# Side-chain swaps in a minibinder for a bacterial TIR-domain protein

The target is a toll/interleukin-1 receptor domain-containing protein from Pseudonocardiaceae.

Target sequence: MARVYEYDVFISYHREGTMVPAWVRNHFYPRLSALLNEQLDYEAKVFFDGNVQTGGKWPVMLRDALRRARVLVPVCSPKYFMNEWCLAEWHSMARREEVARVGPQGLIYPVIFNDSKSFPQFAHDRRMHSLKEWNSPYPQFQDSLQYLDFHREVERIAEELVDLVGQAPQWRPDWPLDMPEPGPPGPSHLPRL

Starting binder: DDDDIDEQMRRFQRFFGRRFNNEDDRGRSPWTRRFREDILEYFEDYRRERRRRGGDDRRRRRR

Predicted structure:
């Protein structure tokens, strides 16, 4: 319903590259969705824009999804913090934390895809969960022994996200939302591996 | 490459710079001001590091 949260988690990632979008589509989104769903007593809803149907009003749908998401999960890399849309997603959610005076866990759960360069200072103010040891975007990664550890890591992330989701403030139609125009590239432009 | 980073910085400044050009307008959230400053510093550091490494260099031929 338009007047309540629709998503428990919004995955925020740099859409214009090749490696991060493929990793999110092939591995992180499917694993997180399944494991979060096992942790909640209702059907988990995770927003990933690769599932947006062709022909939809993409920028409107993205803005609506963010406004109606409880928690933001940034997939952090050096390019994430250079992308104006990603920064706006983080900023909008941080403004929500400020306006709603949420507790110390906040509404932003960052994961590290790649930290070959130090991130901006505001990101260091948050505990981040590193997934850089398991950041292979290729579908064949799921057949590796390393995937077992990846599964355990995402399971731990899901357990921690349940706490943040449960502490999300009551939904408000006027949550701060300042996004650039035009919107980010649509899902039909996402690279494949 | 430097051109891609410069473009990304320009996009950031167009969007966030307009909203934060006047401290008074956006000064109701000191966090937003620090957010902008952190990002601008991040772009400058990244650009500086790329020049040193791609430079090897003293180079400058492409600007």
């Amino acid at each position: 319903m338009a007047r309540v949260y629709e998503y428990d988690v919004f995955i925020s990632y740099h859409r214009e590259g090749t490696m991060v979008p493929a990793w999110v589509r092939n591995h992180f989104y499917p694993r997180l969705s399944a494991l979060l769903n096992e942790q909640l007593d209702y059907e988990a809803k995770v927003f990933f824009d690769g599932n947006v149907q062709t022909g939809g009003k993409w920028p409107v749908m993205l803005r609506d999804a963010l406004r109606r998401a409880r928690v933001l999960v940034p997939v952090c890399s050096p390019k994430y913090f250079m992308n104006e849309w990603c920064l706006a997603e983080w900023h909008s959610m941080a403004r929500r934390e400020e306006v709603a005076r949420v507790g110390p866990q906040g509404l932003i759960y960052p994961v590290i895809f790649n930290d070959s360069k130090s991130f901006p200072q505001f990101a260091h103010d948050r505990r981040m969960h590193s997934l850089k040891e398991w950041n292979s975007p290729y579908p064949q990664f799921q057949d590796s022994l390393q995937y077992l550890d990846f599964h355990r890591e995402v399971e731990r992330i899901a357990e921690e996200l349940v706490d943040l989701v449960g502490q999300a403030p009551q939904w408000r139609p006027d949550w701060p939302l300042d996004m650039p125009e035009p919107g980010p590239p649509g899902p039909s432009h996402l690279p494949r591996l | 490459d430097d051109d891609d980073i410069d473009e990304q910085m320009r996009r950031f400044q167009r969007f966030f710079g307009r909203r934060f050009n006047n401290e008074d307008d956006r000064g109701r959230s000191p966090w937003t001001r620090r957010f902008r400053e952190d990002i601008l510093e991040y772009f400058e550091d990244y650009r500086r590091e790329r020049r040193r490494r791609g430079g090897d260099d003293r180079r400058r031929r492409r600007r």

All structures and binding outcomes here were computed, and none was measured.

## The two helices facing target Glu84 and Phe122

Round 1 swapped binder arginine 11 to tyrosine, tyrosine 42 to histidine, aspartate 45 to serine and glutamate 49 to arginine. Arg11, in helix 1, lay against target Glu84. In helix 2, Tyr42 hydrogen-bonded to the target's Pro78 backbone and nestled among Phe81, Met82, Phe119 and Pro120, while Asp45 grazed target Lys117 and Glu49 formed a salt bridge with it.

The model expected binding to fall sharply. No reliable complex emerged, although a smaller ring at 42 and a positive charge facing target Lys117 were plausible liabilities.

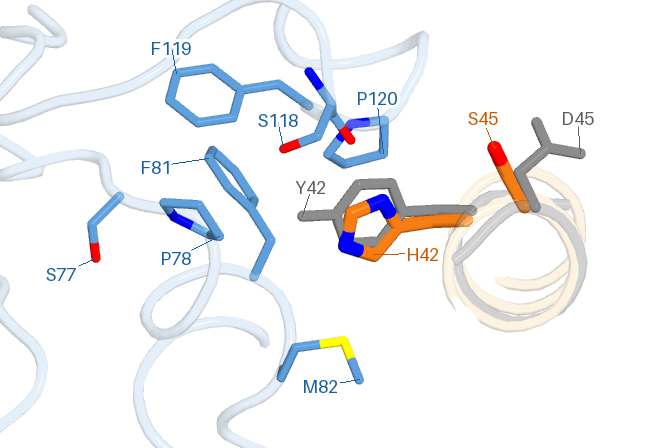
Tyrosine 42 to histidine and aspartate 45 to serine near target Pro78, Phe81 and Ser118, with old side chains gray, new ones orange and target residues blue. Dashes in these pictures mark polar contacts in a single prediction; the text follows the consensus of the predictions, so the two can differ.

Round 2 evaluated glutamine 8 to alanine and isoleucine 39 to threonine. Gln8 had touched target Met82, and Ile39 had touched target Leu87, Pro120 and Phe122.

The result was a tighter predicted binder, which became the running best. Ala8 still met target Met82, and Thr39 kept only Leu87. Elsewhere, binder Arg26 reached target Asp178 and binder Arg34 paired with target Asp125. Smaller side chains may have let the helices settle differently.

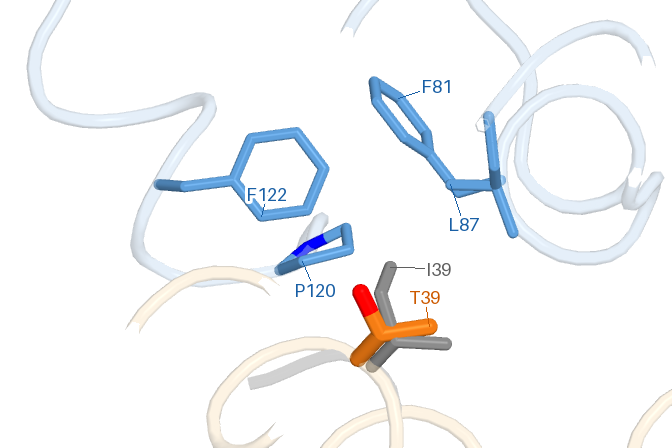
Isoleucine 39 to threonine beside target Leu87, Pro120 and Phe122.

Round 3 changed phenylalanine 20 to histidine and aspartate 38 to phenylalanine. Phe20 had no lasting target contact, whereas Asp38 rested on target Gln121 and Phe122 and hydrogen-bonded to the latter's backbone.

Predicted binding declined, and the swaps were dropped. His20 only brushed target Asp178. Phe38 kept the packing, but its side chain could not hydrogen-bond, which may have contributed. Binder Arg34 also lost its salt bridge.

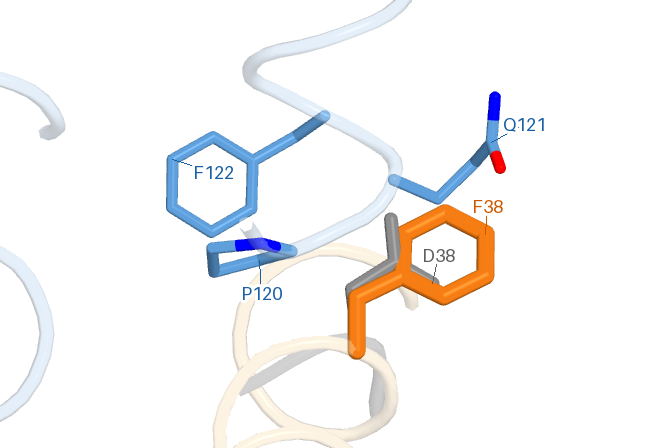
Aspartate 38 to phenylalanine beside target Gln121 and Phe122.

Round 4 swapped arginine 11 to tyrosine and aspartate 38 to glutamate. In the running best, Arg11 formed a salt bridge with target Glu84, and Asp38 held the target's Phe122 backbone.

Binding was expected to fall steeply. Glu38 preserved the aspartate's contacts, while Tyr11 touched target Glu84 without pairing with its charge. The missing salt bridge was the likelier cause, though the longer acid could also have mattered.

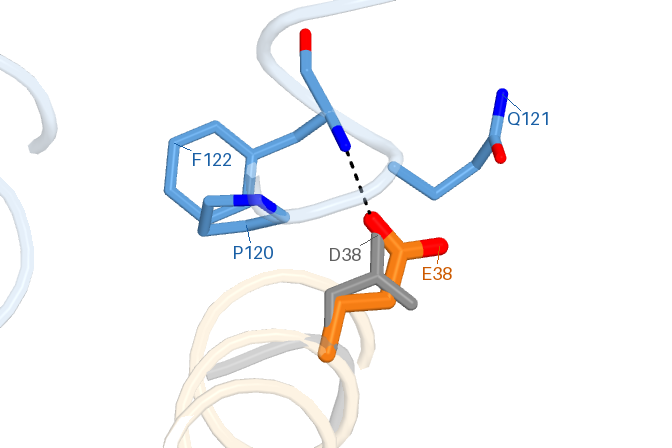
Aspartate 38 to glutamate beside target Pro120, Gln121 and Phe122.

Round 5 tested phenylalanine 15 to valine and tyrosine 42 to glutamate. Phe15 had covered target Asp178, Met179 and Pro180, and Tyr42 had sat among target Pro78, Phe81, Phe119 and Pro120.

This binder was predicted to be far looser than the running best, with no dependable placement. Removing both rings, and putting a charge into a greasy pocket, probably cost too much packing.

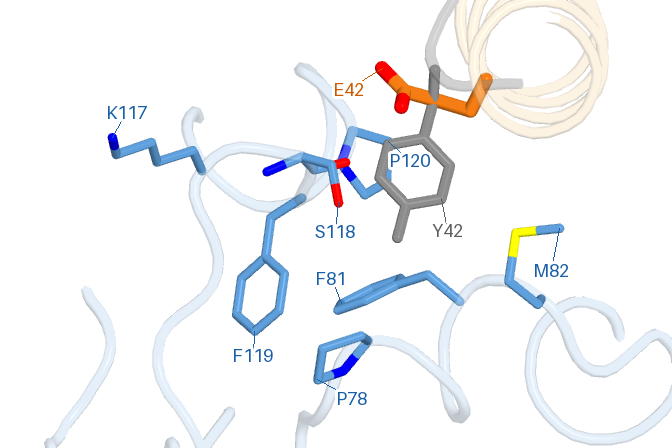
Tyrosine 42 to glutamate among target Pro78, Phe81, Phe119 and Pro120.

## Around target His91

Round 6 made two swaps in helix 2: proline 30 to asparagine and phenylalanine 35 to isoleucine. Pro30 had skimmed target Glu98, and Phe35 had pressed on target Leu87, His91 and Phe122.

Predicted binding was essentially unchanged, so the running best stood. Ile35 lost target Leu87, while Asn30 gained a backbone hydrogen bond to target Glu98. Gains and losses may have cancelled.

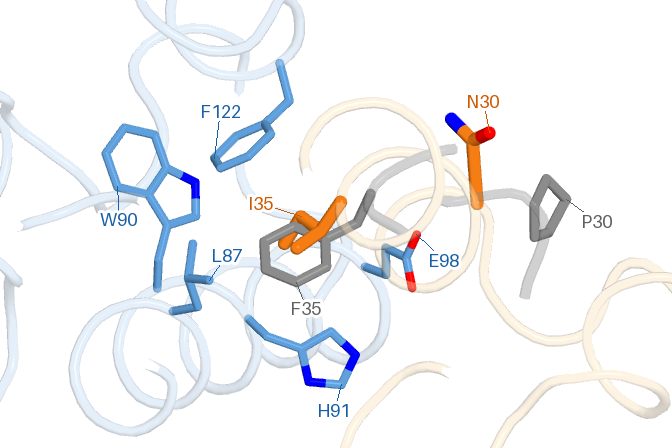
Phenylalanine 35 to isoleucine and proline 30 to asparagine near target Leu87, His91, Glu98 and Phe122.

Round 7 swapped isoleucine 5 to tyrosine, arginine 26 to glutamate, threonine 32 to leucine and phenylalanine 35 to valine. Ile5 had touched target Met82, the loop residue Arg26 had paired with target Asp178, Thr32 had hydrogen-bonded to target His91, and Phe35 had spanned target Leu87, His91 and Phe122.

The model expected binding to fall. Tyr5 kept its contact, but Glu26 lost its partner, Leu32 packed without the hydrogen bond, and Val35 scarcely reached target Phe122. Any of these losses could have been responsible.

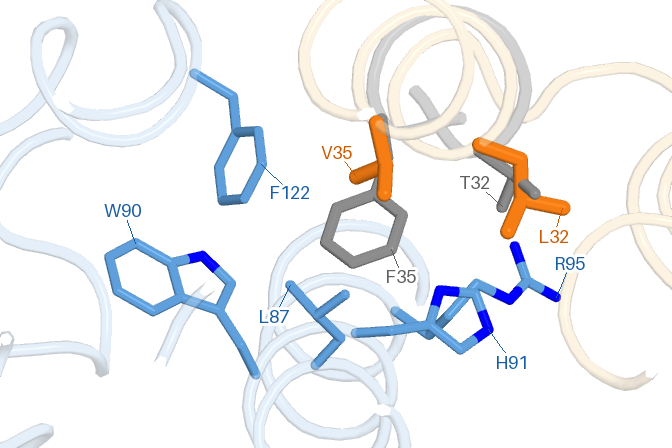
Phenylalanine 35 to valine and threonine 32 to leucine near target Leu87, His91 and Phe122.

## The acidic rim and neighbouring hydrophobic sites

Round 8 evaluated arginine 11 to isoleucine and arginine 19 to lysine. These helix 1 arginines had formed salt bridges with target Glu84 and Asp178, respectively.

The variant was a looser predicted binder than the running best. Ile11 merely leaned on target Glu84, and Lys19 made no lasting contact. Lysine kept the positive charge, so arginine's reach and broad hydrogen-bonding tip may have mattered at 19.

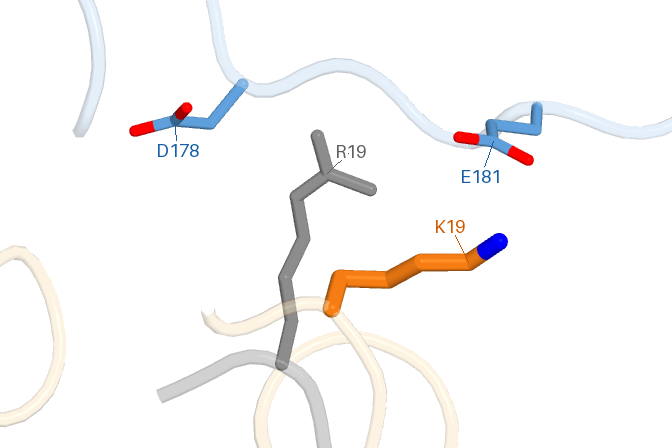
Arginine 19 to lysine near target Asp178 and Glu181.

Round 9 changed threonine 39 to leucine and tyrosine 42 to phenylalanine. Thr39 had touched target Leu87, and Tyr42 had combined ring packing with a hydrogen bond to the target's Pro78 backbone.

The computed outcome was a decline. Leu39 added target Phe122, and Phe42 gave up Pro78 but gained Met82 and Ser118. Binder Arg26 left target Asp178, and binder Asp38 came close to the like-charged target Asp125. Extra bulk at 39 may have shifted the helix.

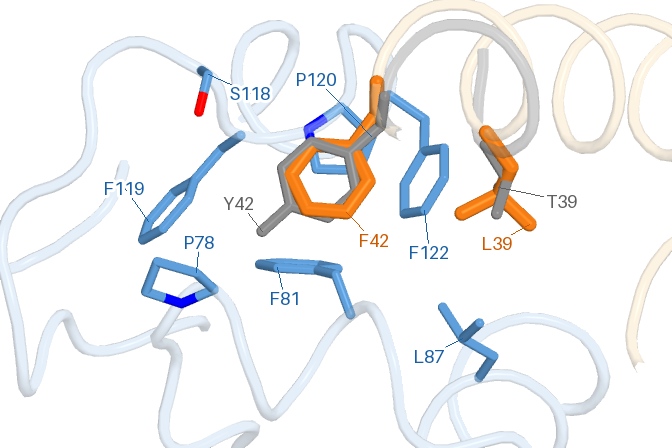
Tyrosine 42 to phenylalanine and threonine 39 to leucine near target Phe81, Leu87, Pro120 and Phe122.

Round 10 swapped arginine 26 to serine, tryptophan 31 to isoleucine, threonine 39 to leucine and phenylalanine 43 to valine. On the target, these had engaged Asp178 (Arg26), Trp90, His91 and Ala94 (Trp31), Leu87 (Thr39) and Met82 (Phe43).

Binding was predicted to fall. Ser26 only grazed target Arg95, Ile31 touched target Ala94 and Glu98, and Val43 lost contact. Leu39 again reached target Phe122, with binder Asp38 again near target Asp125, which suggested a recurring cost of leucine there.

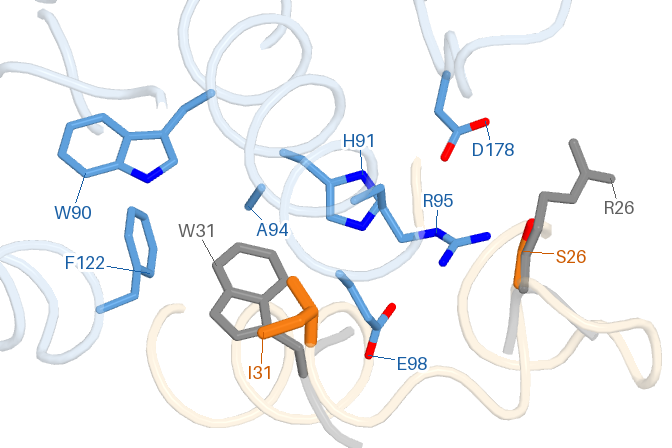
Tryptophan 31 to isoleucine and arginine 26 to serine near target Trp90, His91, Ala94 and Asp178.

Round 11 tested aspartate 4 to asparagine, phenylalanine 15 to methionine, phenylalanine 20 to tyrosine and arginine 34 to isoleucine. Asp4 and Phe20 had no stable partners, Phe15 lay on target Asp178 through Pro180, and Arg34 paired with target Asp125.

The predicted binder was much looser than the running best and could not be placed reliably. As in round 5, position 15 had lost its ring, making that a suspect alongside the removal of Arg34.

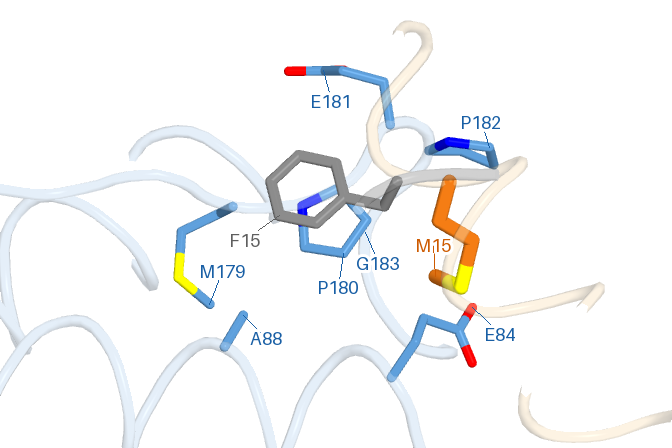
Phenylalanine 15 to methionine near target Met179 and Pro180, with the variant overlaid on the earlier design's pose.

Round 12 changed arginine 11 to phenylalanine, arginine 26 to threonine, arginine 34 to glycine and phenylalanine 35 to leucine. The arginines had paired with target Glu84, Asp178 and Asp125, in that order, and Phe35 had packed on target Leu87, His91 and Phe122.

Predicted binding declined severely, leaving no trustworthy complex. Stripping away the arginines probably spoiled the match to the target's acids, and glycine may have loosened helix 2.

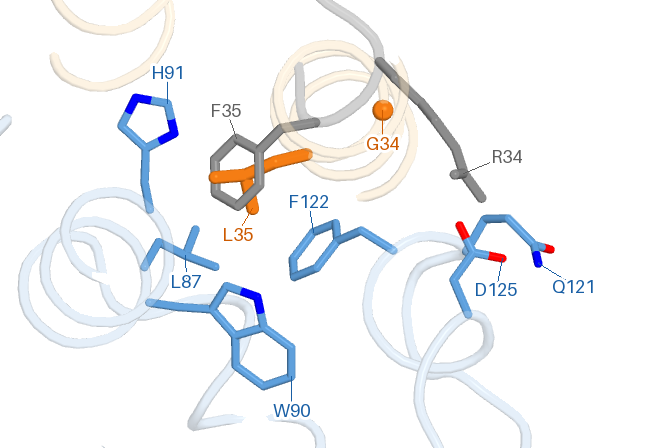
Phenylalanine 35 to leucine and arginine 34 to glycine near target His91, Phe122 and Asp125.

## The Ser116–Pro120 loop and nearby target helices

Round 13 swapped tyrosine 42 to phenylalanine and arginine 52 to glutamate. Tyr42 had packed in its pocket while hydrogen-bonding to the target's Pro78 backbone, and Arg52, farther along helix 2, had no consistent contact.

The model expected binding to rise, and this became the running best. Phe42 lost the hydrogen bond but kept the packing and added target Met82 and Ser118. Glu52 formed a salt bridge with target Lys117. Either swap could have helped, and the tyrosine hydroxyl appeared dispensable, pointing back to Leu39 as the likelier problem in round 9.

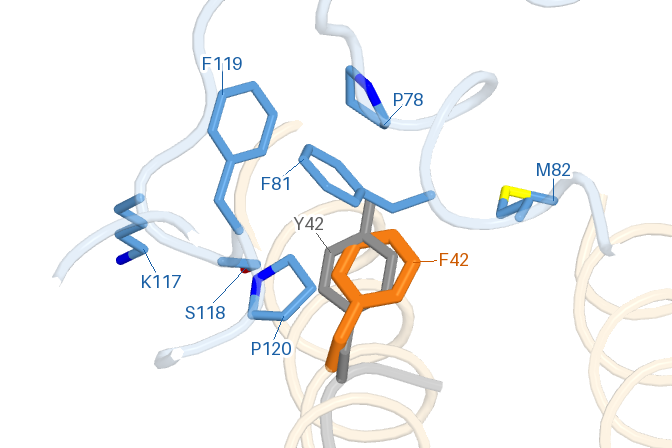
Tyrosine 42 to phenylalanine among target Pro78, Phe81, Met82, Phe119 and Pro120.

Round 14 evaluated aspartate 38 to asparagine and phenylalanine 42 to asparagine. Asp38 had bonded to the target's Phe122 backbone, and Phe42 had filled the pocket between target Pro78 and Pro120.

The result was a looser predicted binder. Asn38 kept the same contacts. Asn42 hydrogen-bonded to the target's Ser118 backbone but lost Pro78, Phi81 and Met82, so the new bond probably could not replace the ring's packing.

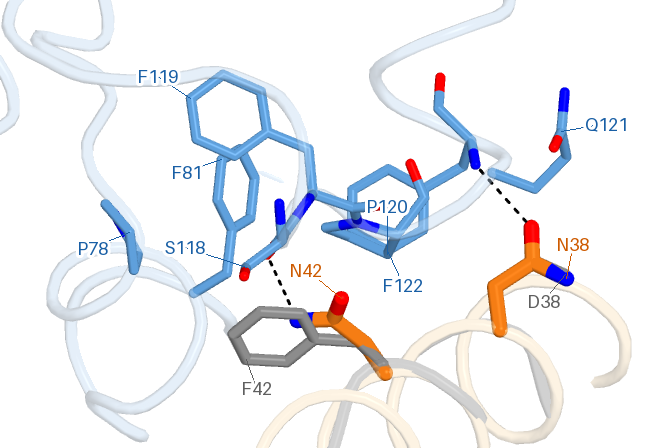
Phenylalanine 42 to asparagine and aspartate 38 to asparagine near target Phe81, Ser118 and Phe122.

Round 15 changed phenylalanine 16 to tryptophan and aspartate 45 to glutamate. Phe16 had touched target Leu87, Ala88 and His91, and Asp45 had made a backbone hydrogen bond with target Ser118.

Computed binding stayed about level, and neither swap was kept. Trp16 traded target Leu87 for Asp178, and Glu45 retained the Ser118 bond. Both positions seemed to tolerate a larger relative.

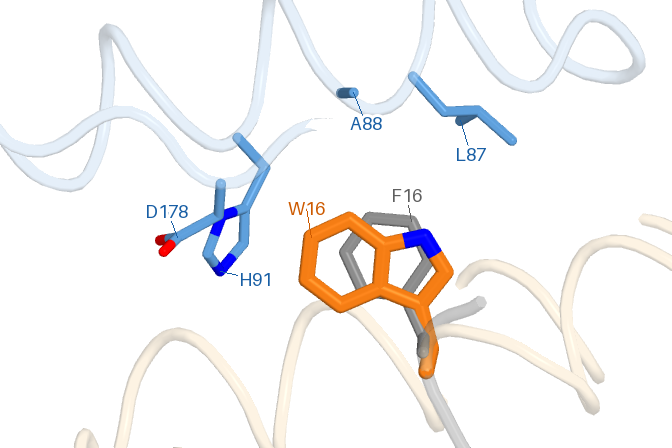
Phenylalanine 16 to tryptophan beside target Leu87, Ala88, His91 and Asp178.

Round 16 swapped alanine 8 to aspartate and arginine 53 to asparagine. Ala8 had rested on target Met82, and Arg53 had just brushed target Asp115.

Binding was expected to fall. Asp8 still touched target Met82, Asn53 had no lasting contact, and binder hydrogen bonds to target Ser116 and Ser118 disappeared. A charge against the greasy methionine was a plausible cause.

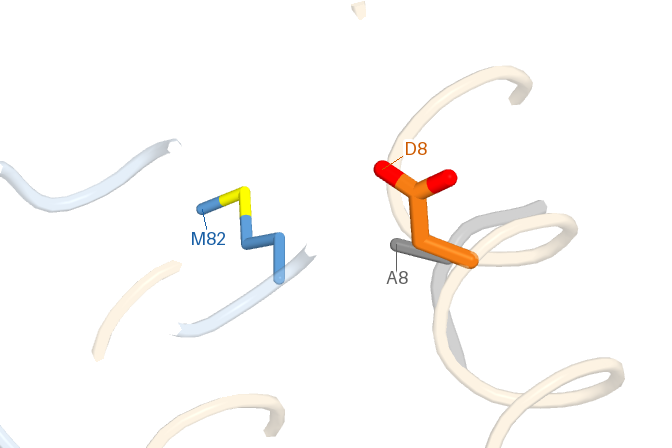
Alanine 8 to aspartate beside target Met82.

## From target Pro180 across to Glu98

Round 17 tested phenylalanine 15 to tryptophan, serine 29 to threonine, tryptophan 31 to leucine and aspartate 45 to asparagine. On the target, Phe15 had covered Asp178 through Pro180, Ser29 had touched Arg95 and hydrogen-bonded to Glu98, Trp31 had met Ala94 and Phe122, and Asp45 had held Ser118.

This binder was predicted to be tighter and became the running best. Trp15 spanned target Glu84, Ala88, Asp178 and Pro180 and hydrogen-bonded to the Asp178 backbone. Leu31 lay along target His91, Ala94, Arg95 and Glu98, Thr29 barely reached Glu98, and Asn45 kept its bond. Tryptophan's wider ring and its NH donor offered an explanation, but no swap was tested alone.

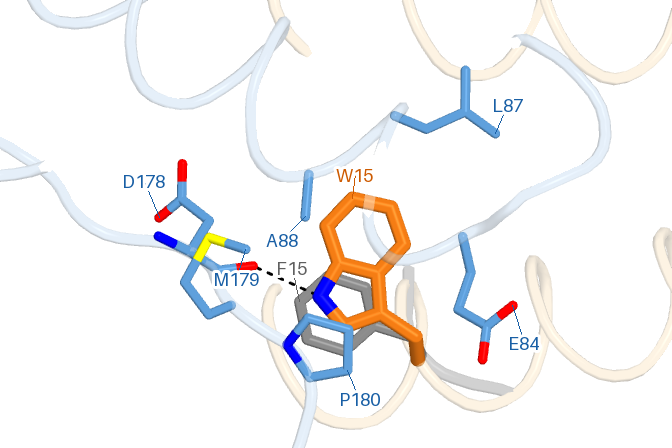
Phenylalanine 15 to tryptophan among target Glu84, Ala88, Asp178 and Pro180.

Round 18 changed threonine 32 to glycine, phenylalanine 35 to leucine, arginine 50 to valine and glutamate 52 to tyrosine. Thr32 had hydrogen-bonded to target His91, Phe35 had packed on target Leu87, His91 and Phe122, Arg50 had no regular partner, and Glu52 had paired with target Lys117.

Predicted binding declined. Gly32 hardly touched target His91, Leu35 lost target Leu87, and neither Val50 nor Tyr52 engaged the target. The lost hydrogen bond, salt bridge and packing probably shared the blame.

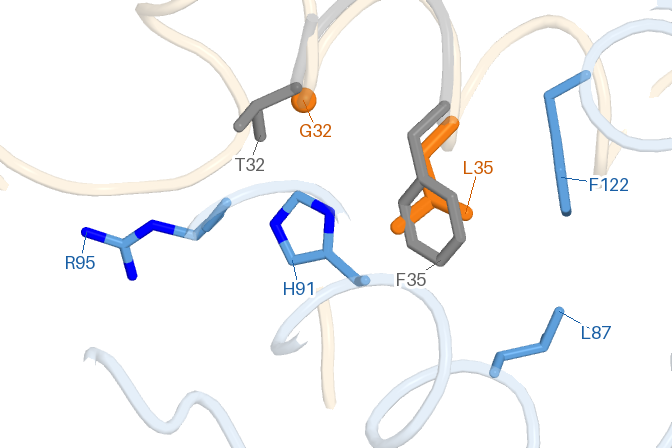
Phenylalanine 35 to leucine and threonine 32 to glycine near target Leu87, His91 and Phe122.

## The interface as a whole

The best design came from round 17 and also carried the swaps of rounds 2 and 13. It was predicted to bind far better than the starting binder, with a confidently modelled interface.

Final binder: DDDDIDEAMRRFQRWFGRRFNNEDDRGRTPLTRRFREDTLEFFENYRRERRERGGDDRRRRRR

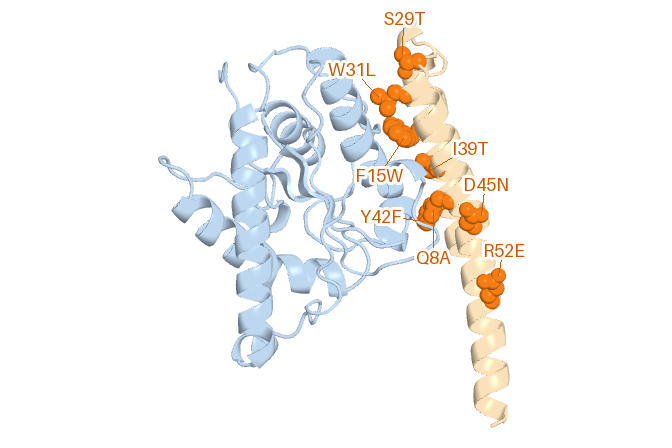
The final complex, with the target pale blue, the binder pale orange and side chains that differ from the start as orange spheres.

Because swaps came in groups, the preference at any single position remained an inference. The predictions favored aromatic rings at binder positions 15 and 42: tryptophan between target Ala88 and Pro180, and phenylalanine in the pocket lined by target Pro78, Phe81, Met82, Phe119 and Pro120. Binder Phe35 and Leu31 covered the surface around target His91, while small, uncharged Ala8 and Thr39 suited target Met82 and Leu87.

Around this packing, the predictions favored matched polar partners: binder Arg11 and Arg19 for target Glu84 and Asp178, binder Glu52 for target Lys117, binder Thr32 for target His91, and binder Asp38 for the target's Phe122 backbone. They argued against losing the ring at binder position 15, placing small or polar side chains at 42, shrinking 35 to valine, putting leucine at 39 or a charge at 8, and removing the arginines that faced the target's acids.